# Mutational analysis of a minibinder against an LD-carboxypeptidase N-terminal domain-containing protein

The target was an LD-carboxypeptidase N-terminal domain-containing protein from Burkholderiaceae.

Target sequence: MIELMDPTREIEGGQAAYAPRPASLAGKRVALIENTKYNSDNILKRIGDLLVRDYGAASYKIYRKRYSSVPAHEEILRDVQENCDVMVAGVGDCGSCSSGSVLDGILLEMRNIPSASIITHLFKNTGRAMARQWGDPDYRFLIMEHPIANLPDDLLQQRAETIVGQVVELLLTDPIELRKAA

Starting binder sequence: GNHMTAEELDAEEERLLAQNDKAVRRFKKLLRQFEKNNTPEVQKQMAKVFKRWDKLDLKLYRVDIKRQQ

Modelled complex:
């Protein structure tokens, strides 16, 4: 039990034990973990709005990390476990913040919260290296087009609309089963 | 001049990915220290790793761009 508080704990067996997925987002409470980078909260709120509007999620709650490049602090992780059903983290738009957002997903999957981490395509290789170092080289995270930080609102909306289907798919389908279906 | 073959691009990518893996291993060790006792020295060492990641990611991106040409 105490060992679950260690953010460096590796995934046993070389493959993530993903949280059980709900059948739909209807009535679900969504955690949005933004990483303090410019437009991170704006893009996540737009995704949250779409999840509520189009997929029946009951609500979302946005959490601001203290540091973009390390995992969310324990108080955030615990609050998500207690008050939310699924999680979306991002958007990692640099090497260090991409690692932080991927780790948020890994840590919450280990805490039984279905999670979708989003990073930009420039940092896909850091995301993969992070997944490998935590013991699952195939850990599933999502890729959004770079850049994010300089986008006006209408382009942020387009980015959210482009990725939201993949977010929903990852939150509702066991990532191992998605790999088999592909 | 500065045009690389597909084989040269593959070798460069492999080299850069290996360096990225090393940087992430170093970060993992520093994260353990950060969680146990977050000192200015730990933060300074983490910042060095973060700068290296940014440089490696940009170099890997440039390899991807060259493949598209």

No binding measurements enter this document; every structure and outcome is a prediction.

Round 1. D64N removed the charge from a residue in binder helix 2 that formed a salt bridge with target K124. Owing to this mutation, the predicted complex weakened, and the starting design remained the parent sequence. The variant could not be placed reliably on the target. Asparagine resembles aspartate in size, so the lost charge pairing was the likely cause.

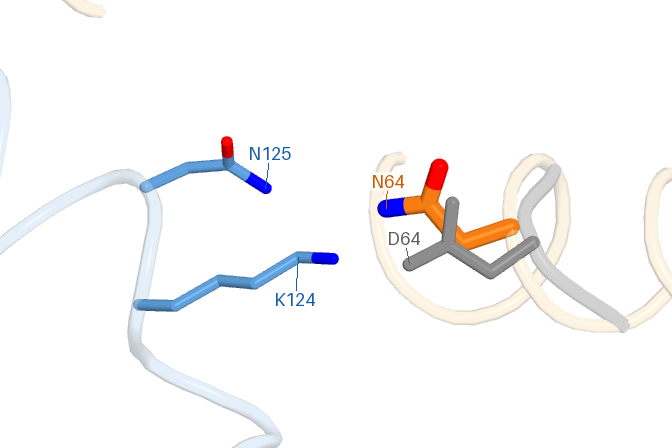
D64N, overlaid on the parent pose near target K124 and N125, with the old side chain gray, the new one orange and target residues blue. In every panel, a dashed line is a polar contact in that particular model; the text counts only contacts that most of the models share.

Round 2. D21E/V24A/L31I altered helix 1, where D21 paired with target R132, V24 packed against A129, M130 and Q133, and L31 against T8, V70, P71 and W134. Predicted binding improved greatly, and the variant became the parent sequence. E21 kept the salt bridge, packed against R132 and hydrogen-bonded to Q133, while A24 retained A129 and I31 retained P71 and W134. Longer reach at 21 and less bulk at 24 may have seated the helix better, although individual contributions were not resolved.

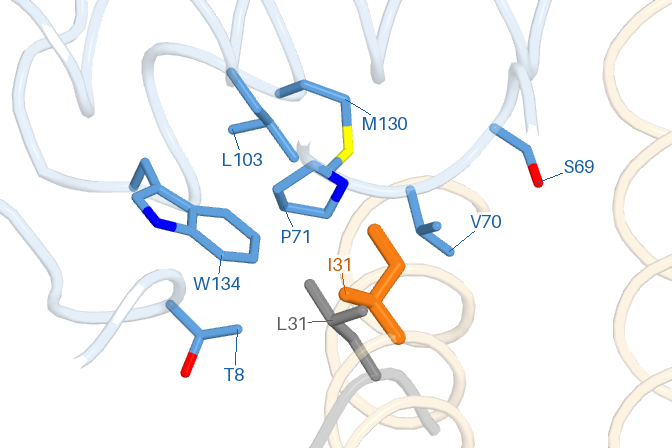
L31I among target T8, V70, P71 and W134.

Round 3. F27M/F34D/Y61N replaced three aromatic residues: F27 and F34 in helix 1, which touched target S69 and Y67/V70 respectively, and Y61 in helix 2, which touched H121 and L122. The set was a heavy loser for predicted binding and was dropped. The binder adopted a different pose, with M27 against W134, D34 hydrogen-bonded to the E74 backbone and N61 lacking a stable partner. Together, the rings had probably helped fix the binder's orientation.

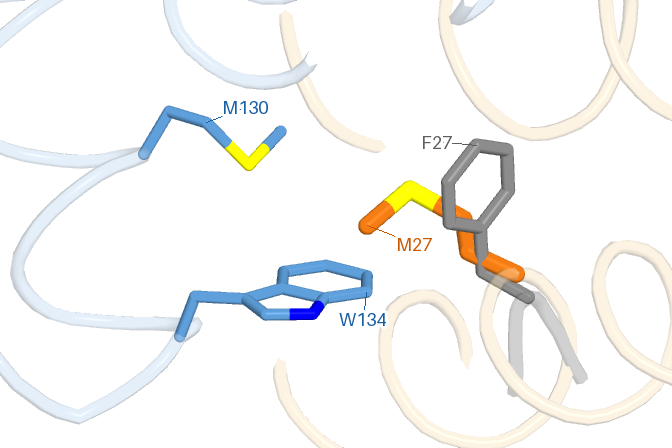
F27M near target M130 and W134, with the parent binder overlaid on the variant pose.

Round 4. I31K introduced a charge where helix 1 packed against target P71 and W134. Against the target, this made for a far worse predicted binder, and I31 was retained. No dependable pose emerged. This largely nonpolar patch probably could not compensate for stripping water from a lysine.

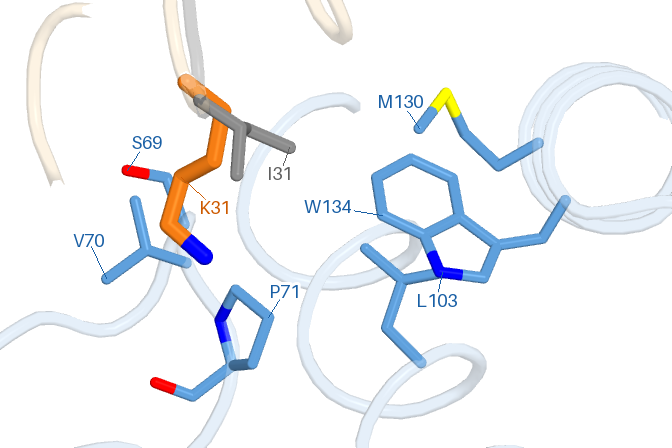
I31K, overlaid on the parent pose near target V70, P71 and W134.

Round 5. L17Q/E21Q/W53T changed L17, which lay against target N125; E21, which engaged R132 and Q133; and W53 in helix 2, which contacted T126 and M130. With these mutations, the modelled complex weakened, and the parent sequence stood. Q17 hydrogen-bonded to N125, but Q21 only packed against A129 and R132, and T53 merely grazed G95 and T126. New hydrogen bonds apparently did not offset the lost salt bridge and ring.

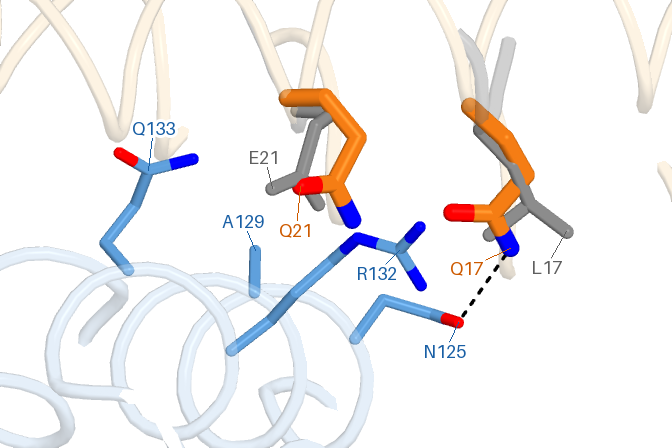
E21Q and L17Q beside target N125, A129, R132 and Q133.

Round 6. E21S shortened the helix 1 residue that paired with target R132 and hydrogen-bonded to Q133. The takeaway was that predicted binding deteriorated, so E21 stayed. S21 only brushed Q133, presumably lacking both the length and the charge to engage R132.

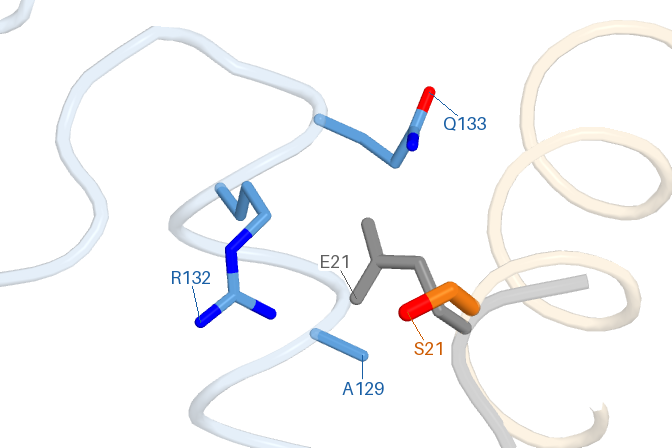
E21S beside target A129, R132 and Q133.

Round 7. F34W enlarged the helix 1 ring that rested on target loop residues Y67 and V70. It proved a substantial loser for predicted binding and was discarded. W34 kept V70 but exchanged Y67 for H73, suggesting that the larger ring did not fit where phenylalanine had.

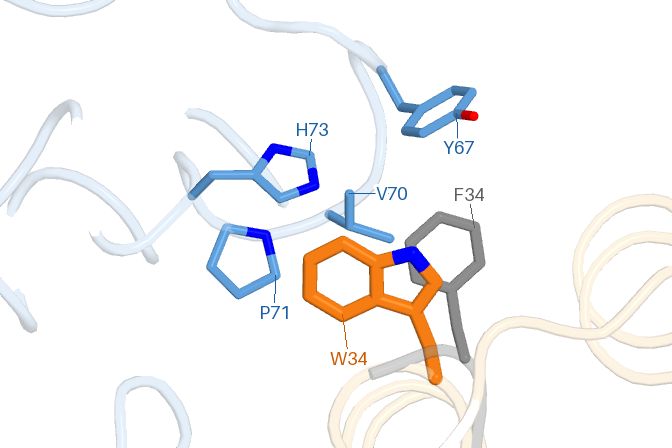
F34W near target Y67, V70, P71 and H73.

Round 8. E35S/Y61V/D64R changed E35 in helix 1, which touched target T8, and helix 2 residues Y61 and D64, which contacted H121/L122 and K124 respectively. These made for a much poorer predicted binder and were not kept. The placement of the variant was uncertain. Repulsion between binder R64 and target K124 would agree with round 1, but the other mutations may also have contributed.

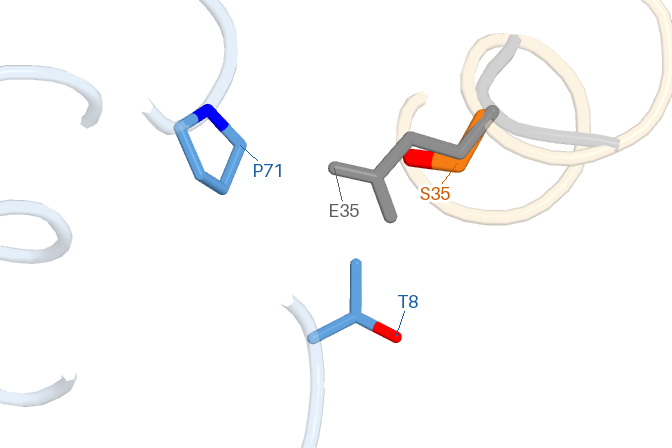
E35S, overlaid on the parent pose near target T8 and P71.

Round 9. E21L/R32L/N38R replaced E21, the partner of target R132 and Q133; R32 in helix 1, which bonded to T8 and E10; and loop residue N38, which skimmed Y67. Owing to this combination, the computed complex weakened sharply, leaving the parent sequence unchanged. L21 only packed against R132, L32 had no lasting contact, and R38 lay against H73. Lost polar interactions were a plausible cause, given the result for E21 in round 6.

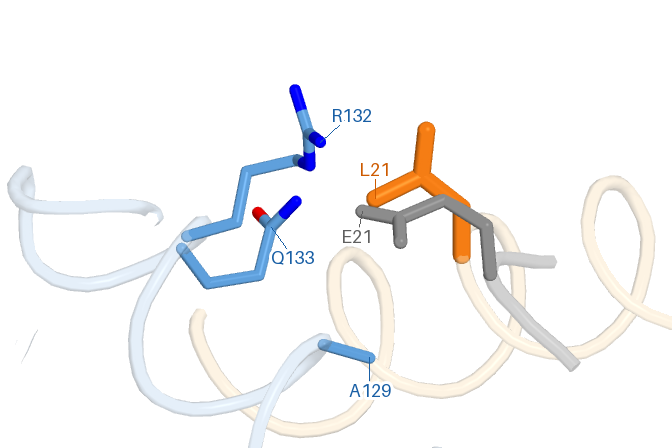
E21L beside target A129, R132 and Q133.

Round 10. W53F reduced the helix 2 ring that hydrogen-bonded to target T126 and packed against T126 and M130. Predicted binding improved, and the mutation joined the parent sequence. F53 packed against G95 and T126, while binder D57 gained a hydrogen bond to the T126 backbone. The smaller ring may have let the helix settle closer while still filling the space. The same D57 bond had appeared in round 5, so it was evidently insufficient alone.

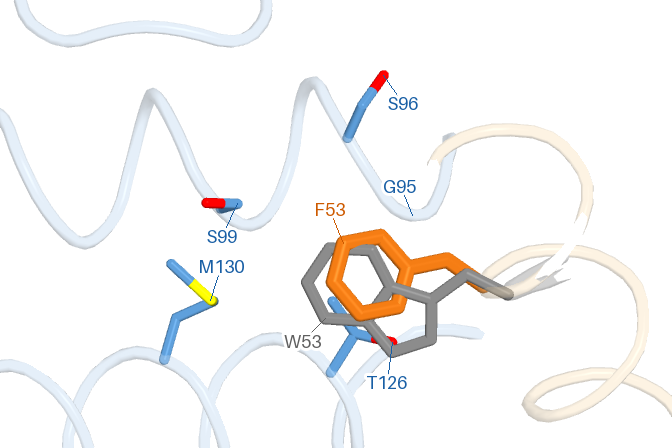
W53F among target G95, S96, S99, T126 and M130.

Round 11. K59Q neutralized a helix 2 residue with no persistent target contact. It was essentially neutral for predicted binding and was not adopted. Q59 likewise found no partner. The salt bridges from binder K28 and R32 to target E10 disappeared, suggesting that they contributed little.

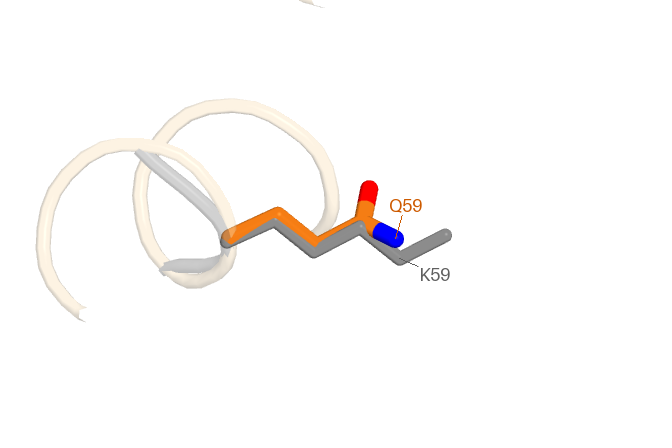
K59Q, with no target residue close enough to be drawn.

Round 12. A24S/I31M/L60F altered A24 and I31 in helix 1, which touched target A129 and P71/W134 respectively, and L60 in helix 2, which touched N125. The set made for a far worse predicted binder and was rejected. No credible pose was obtained. Added polarity at 24, flexibility at 31 or bulk at 60 could each have disturbed the fit.

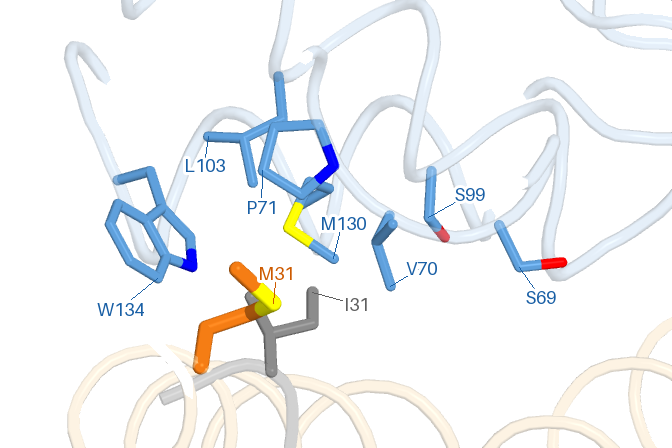
I31M near target V70, P71, M130 and W134.

Round 13. F50W enlarged a helix 2 ring lying against target C94 and S96. With this mutation, the predicted complex stayed much as before, and the parent sequence was kept. W50 contacted the same residues, so the additional aromatic surface apparently offered nothing useful.

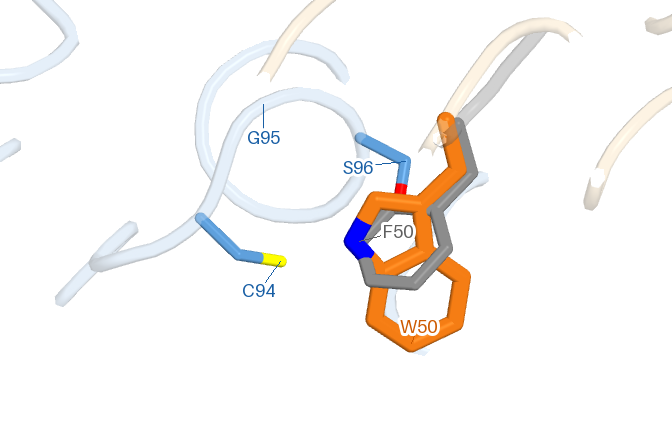
F50W beside target C94, G95 and S96.

Round 14. K28S truncated a helix 1 lysine that paired with target E10, hydrogen-bonded to the Q133 backbone and packed against Q133 and W134. Predicted binding held about steady, and K28 was retained. S28 touched and hydrogen-bonded to W134, which may have compensated. As in round 11, the salt bridges to E10 seemed dispensable.

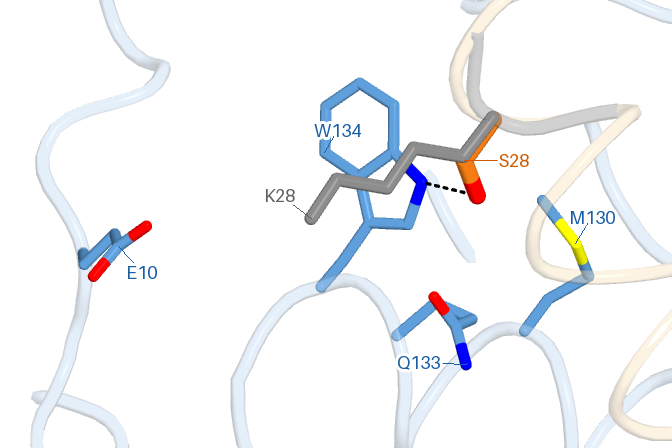
K28S near target E10, M130, Q133 and W134.

Round 15. F50D placed a small acidic residue where the helix 2 ring had touched target C94 and S96. It was a winner for predicted binding and entered the parent sequence. D50 packed against S96 and hydrogen-bonded to both its side chain and its backbone. S96 lies at the start of a target helix, where exposed backbone amides often favor a carboxylate, which could explain the advantage over either ring.

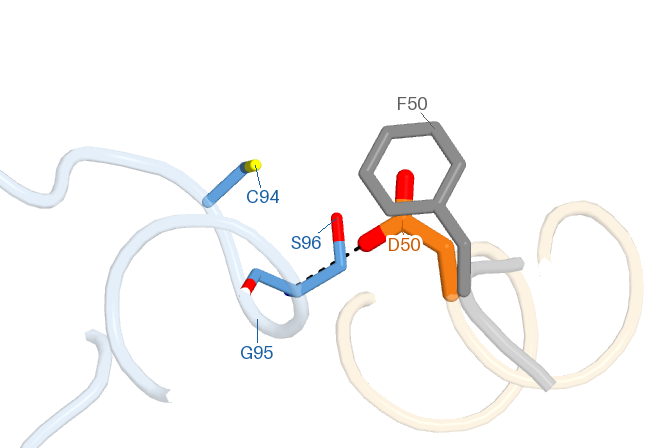
F50D beside target C94, G95 and S96.

Round 16. I31V/R32N/F53Y changed I31, which now rested on target W134; R32, which no longer had a stable partner; and F53, which packed against G95 and T126. These made for a markedly worse predicted binder and were dropped. V31 shifted to V70 and P71, N32 grazed W134, and Y53 added S96. Binder A24 lost its contact with target M130, and D57 its bond to the T126 backbone. Poorer packing at 31 or crowding by the tyrosine hydroxyl may have been responsible.

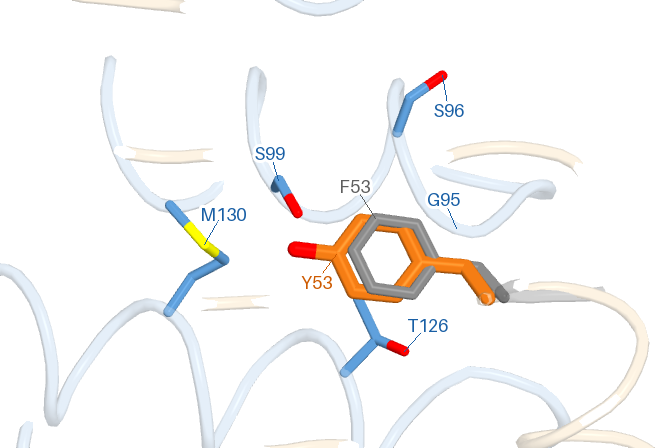
F53Y among target G95, S96, S99, T126 and M130.

Round 17. F27R replaced the helix 1 ring that now packed against target S96, S99 and M130. Owing to this mutation, the predicted complex weakened greatly, and F27 stayed. R27 kept those neighbors and hydrogen-bonded to S99 and the S69 backbone, but binder N20 lost its bond to T126, and D50 its bond to the S96 backbone. Burying a charge here probably cost more than the new bonds returned.

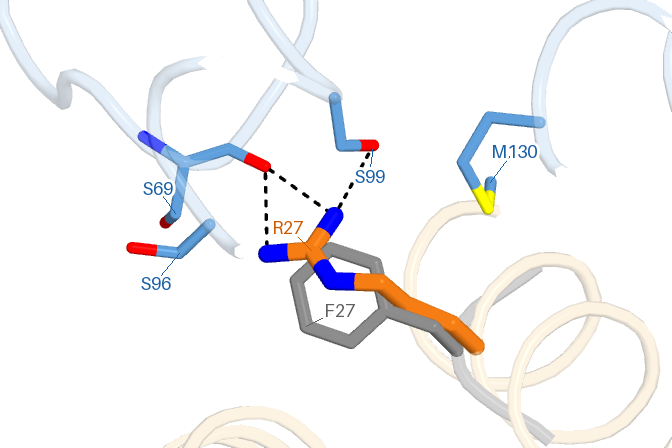
F27R among target S69, S96, S99 and M130.

Round 18. E35W/D50S/F53D changed E35, which lightly touched target P71; D50, which bonded to S96; and F53, which packed against G95 and T126. Predicted binding deteriorated severely, and the parent sequence stood. W35 reached P7 and H73, but S50 lacked the bond to the S96 backbone and D53 scarcely met G95 and T126. The losses along helix 2 plausibly outweighed the new packing.

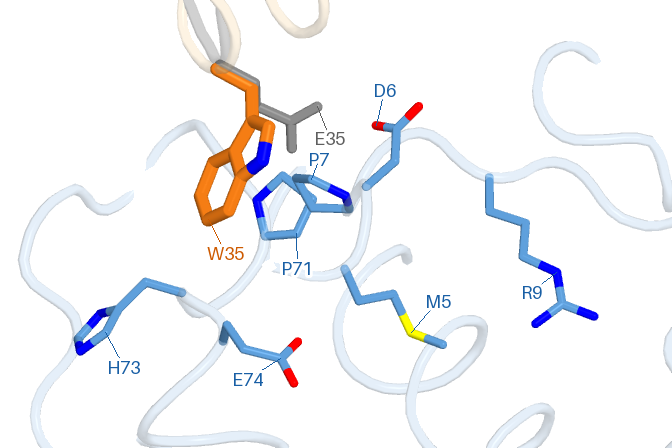
E35W near target P7, P71, H73 and E74.

The best design carried D21E/V24A/L31I/F50D/W53F. It had a confidently modelled interface and was predicted to bind far better than the starting design.

Final binder sequence: GNHMTAEELDAEEERLLAQNEKAARRFKKLIRQFEKNNTPEVQKQMAKVDKRFDKLDLKLYRVDIKRQQ

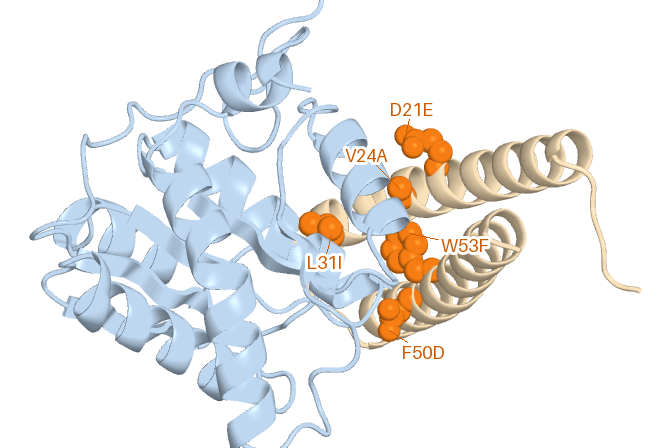
The final complex, with the target pale blue, the binder pale orange and side chains differing from the start shown as orange spheres.

Overall, the predictions favored well-fitted nonpolar residues combined with specifically placed carboxylates. The preferred acidic residues were binder E21 against target R132 and Q133, D50 at S96, and D64 against K124. The preferred packing residues were F27 against target S96, S99 and M130, I31 against W134, F34 against Y67 and V70, and F53 against G95 and T126. A small residue at 24, facing target A129 and M130, and an aromatic at 61, facing H121 and L122, were supported only by combined mutations. Binder N20, D54 and D57 supplied hydrogen bonds to target T126 and G95 but were never varied.

The predictions disfavored positive charge at binder positions 27 and 31, loss of the acid at 21 or 64, and tryptophan in place of phenylalanine at 34 or 53. K28S and K59Q were tolerated, and pairing with target E10 appeared unnecessary.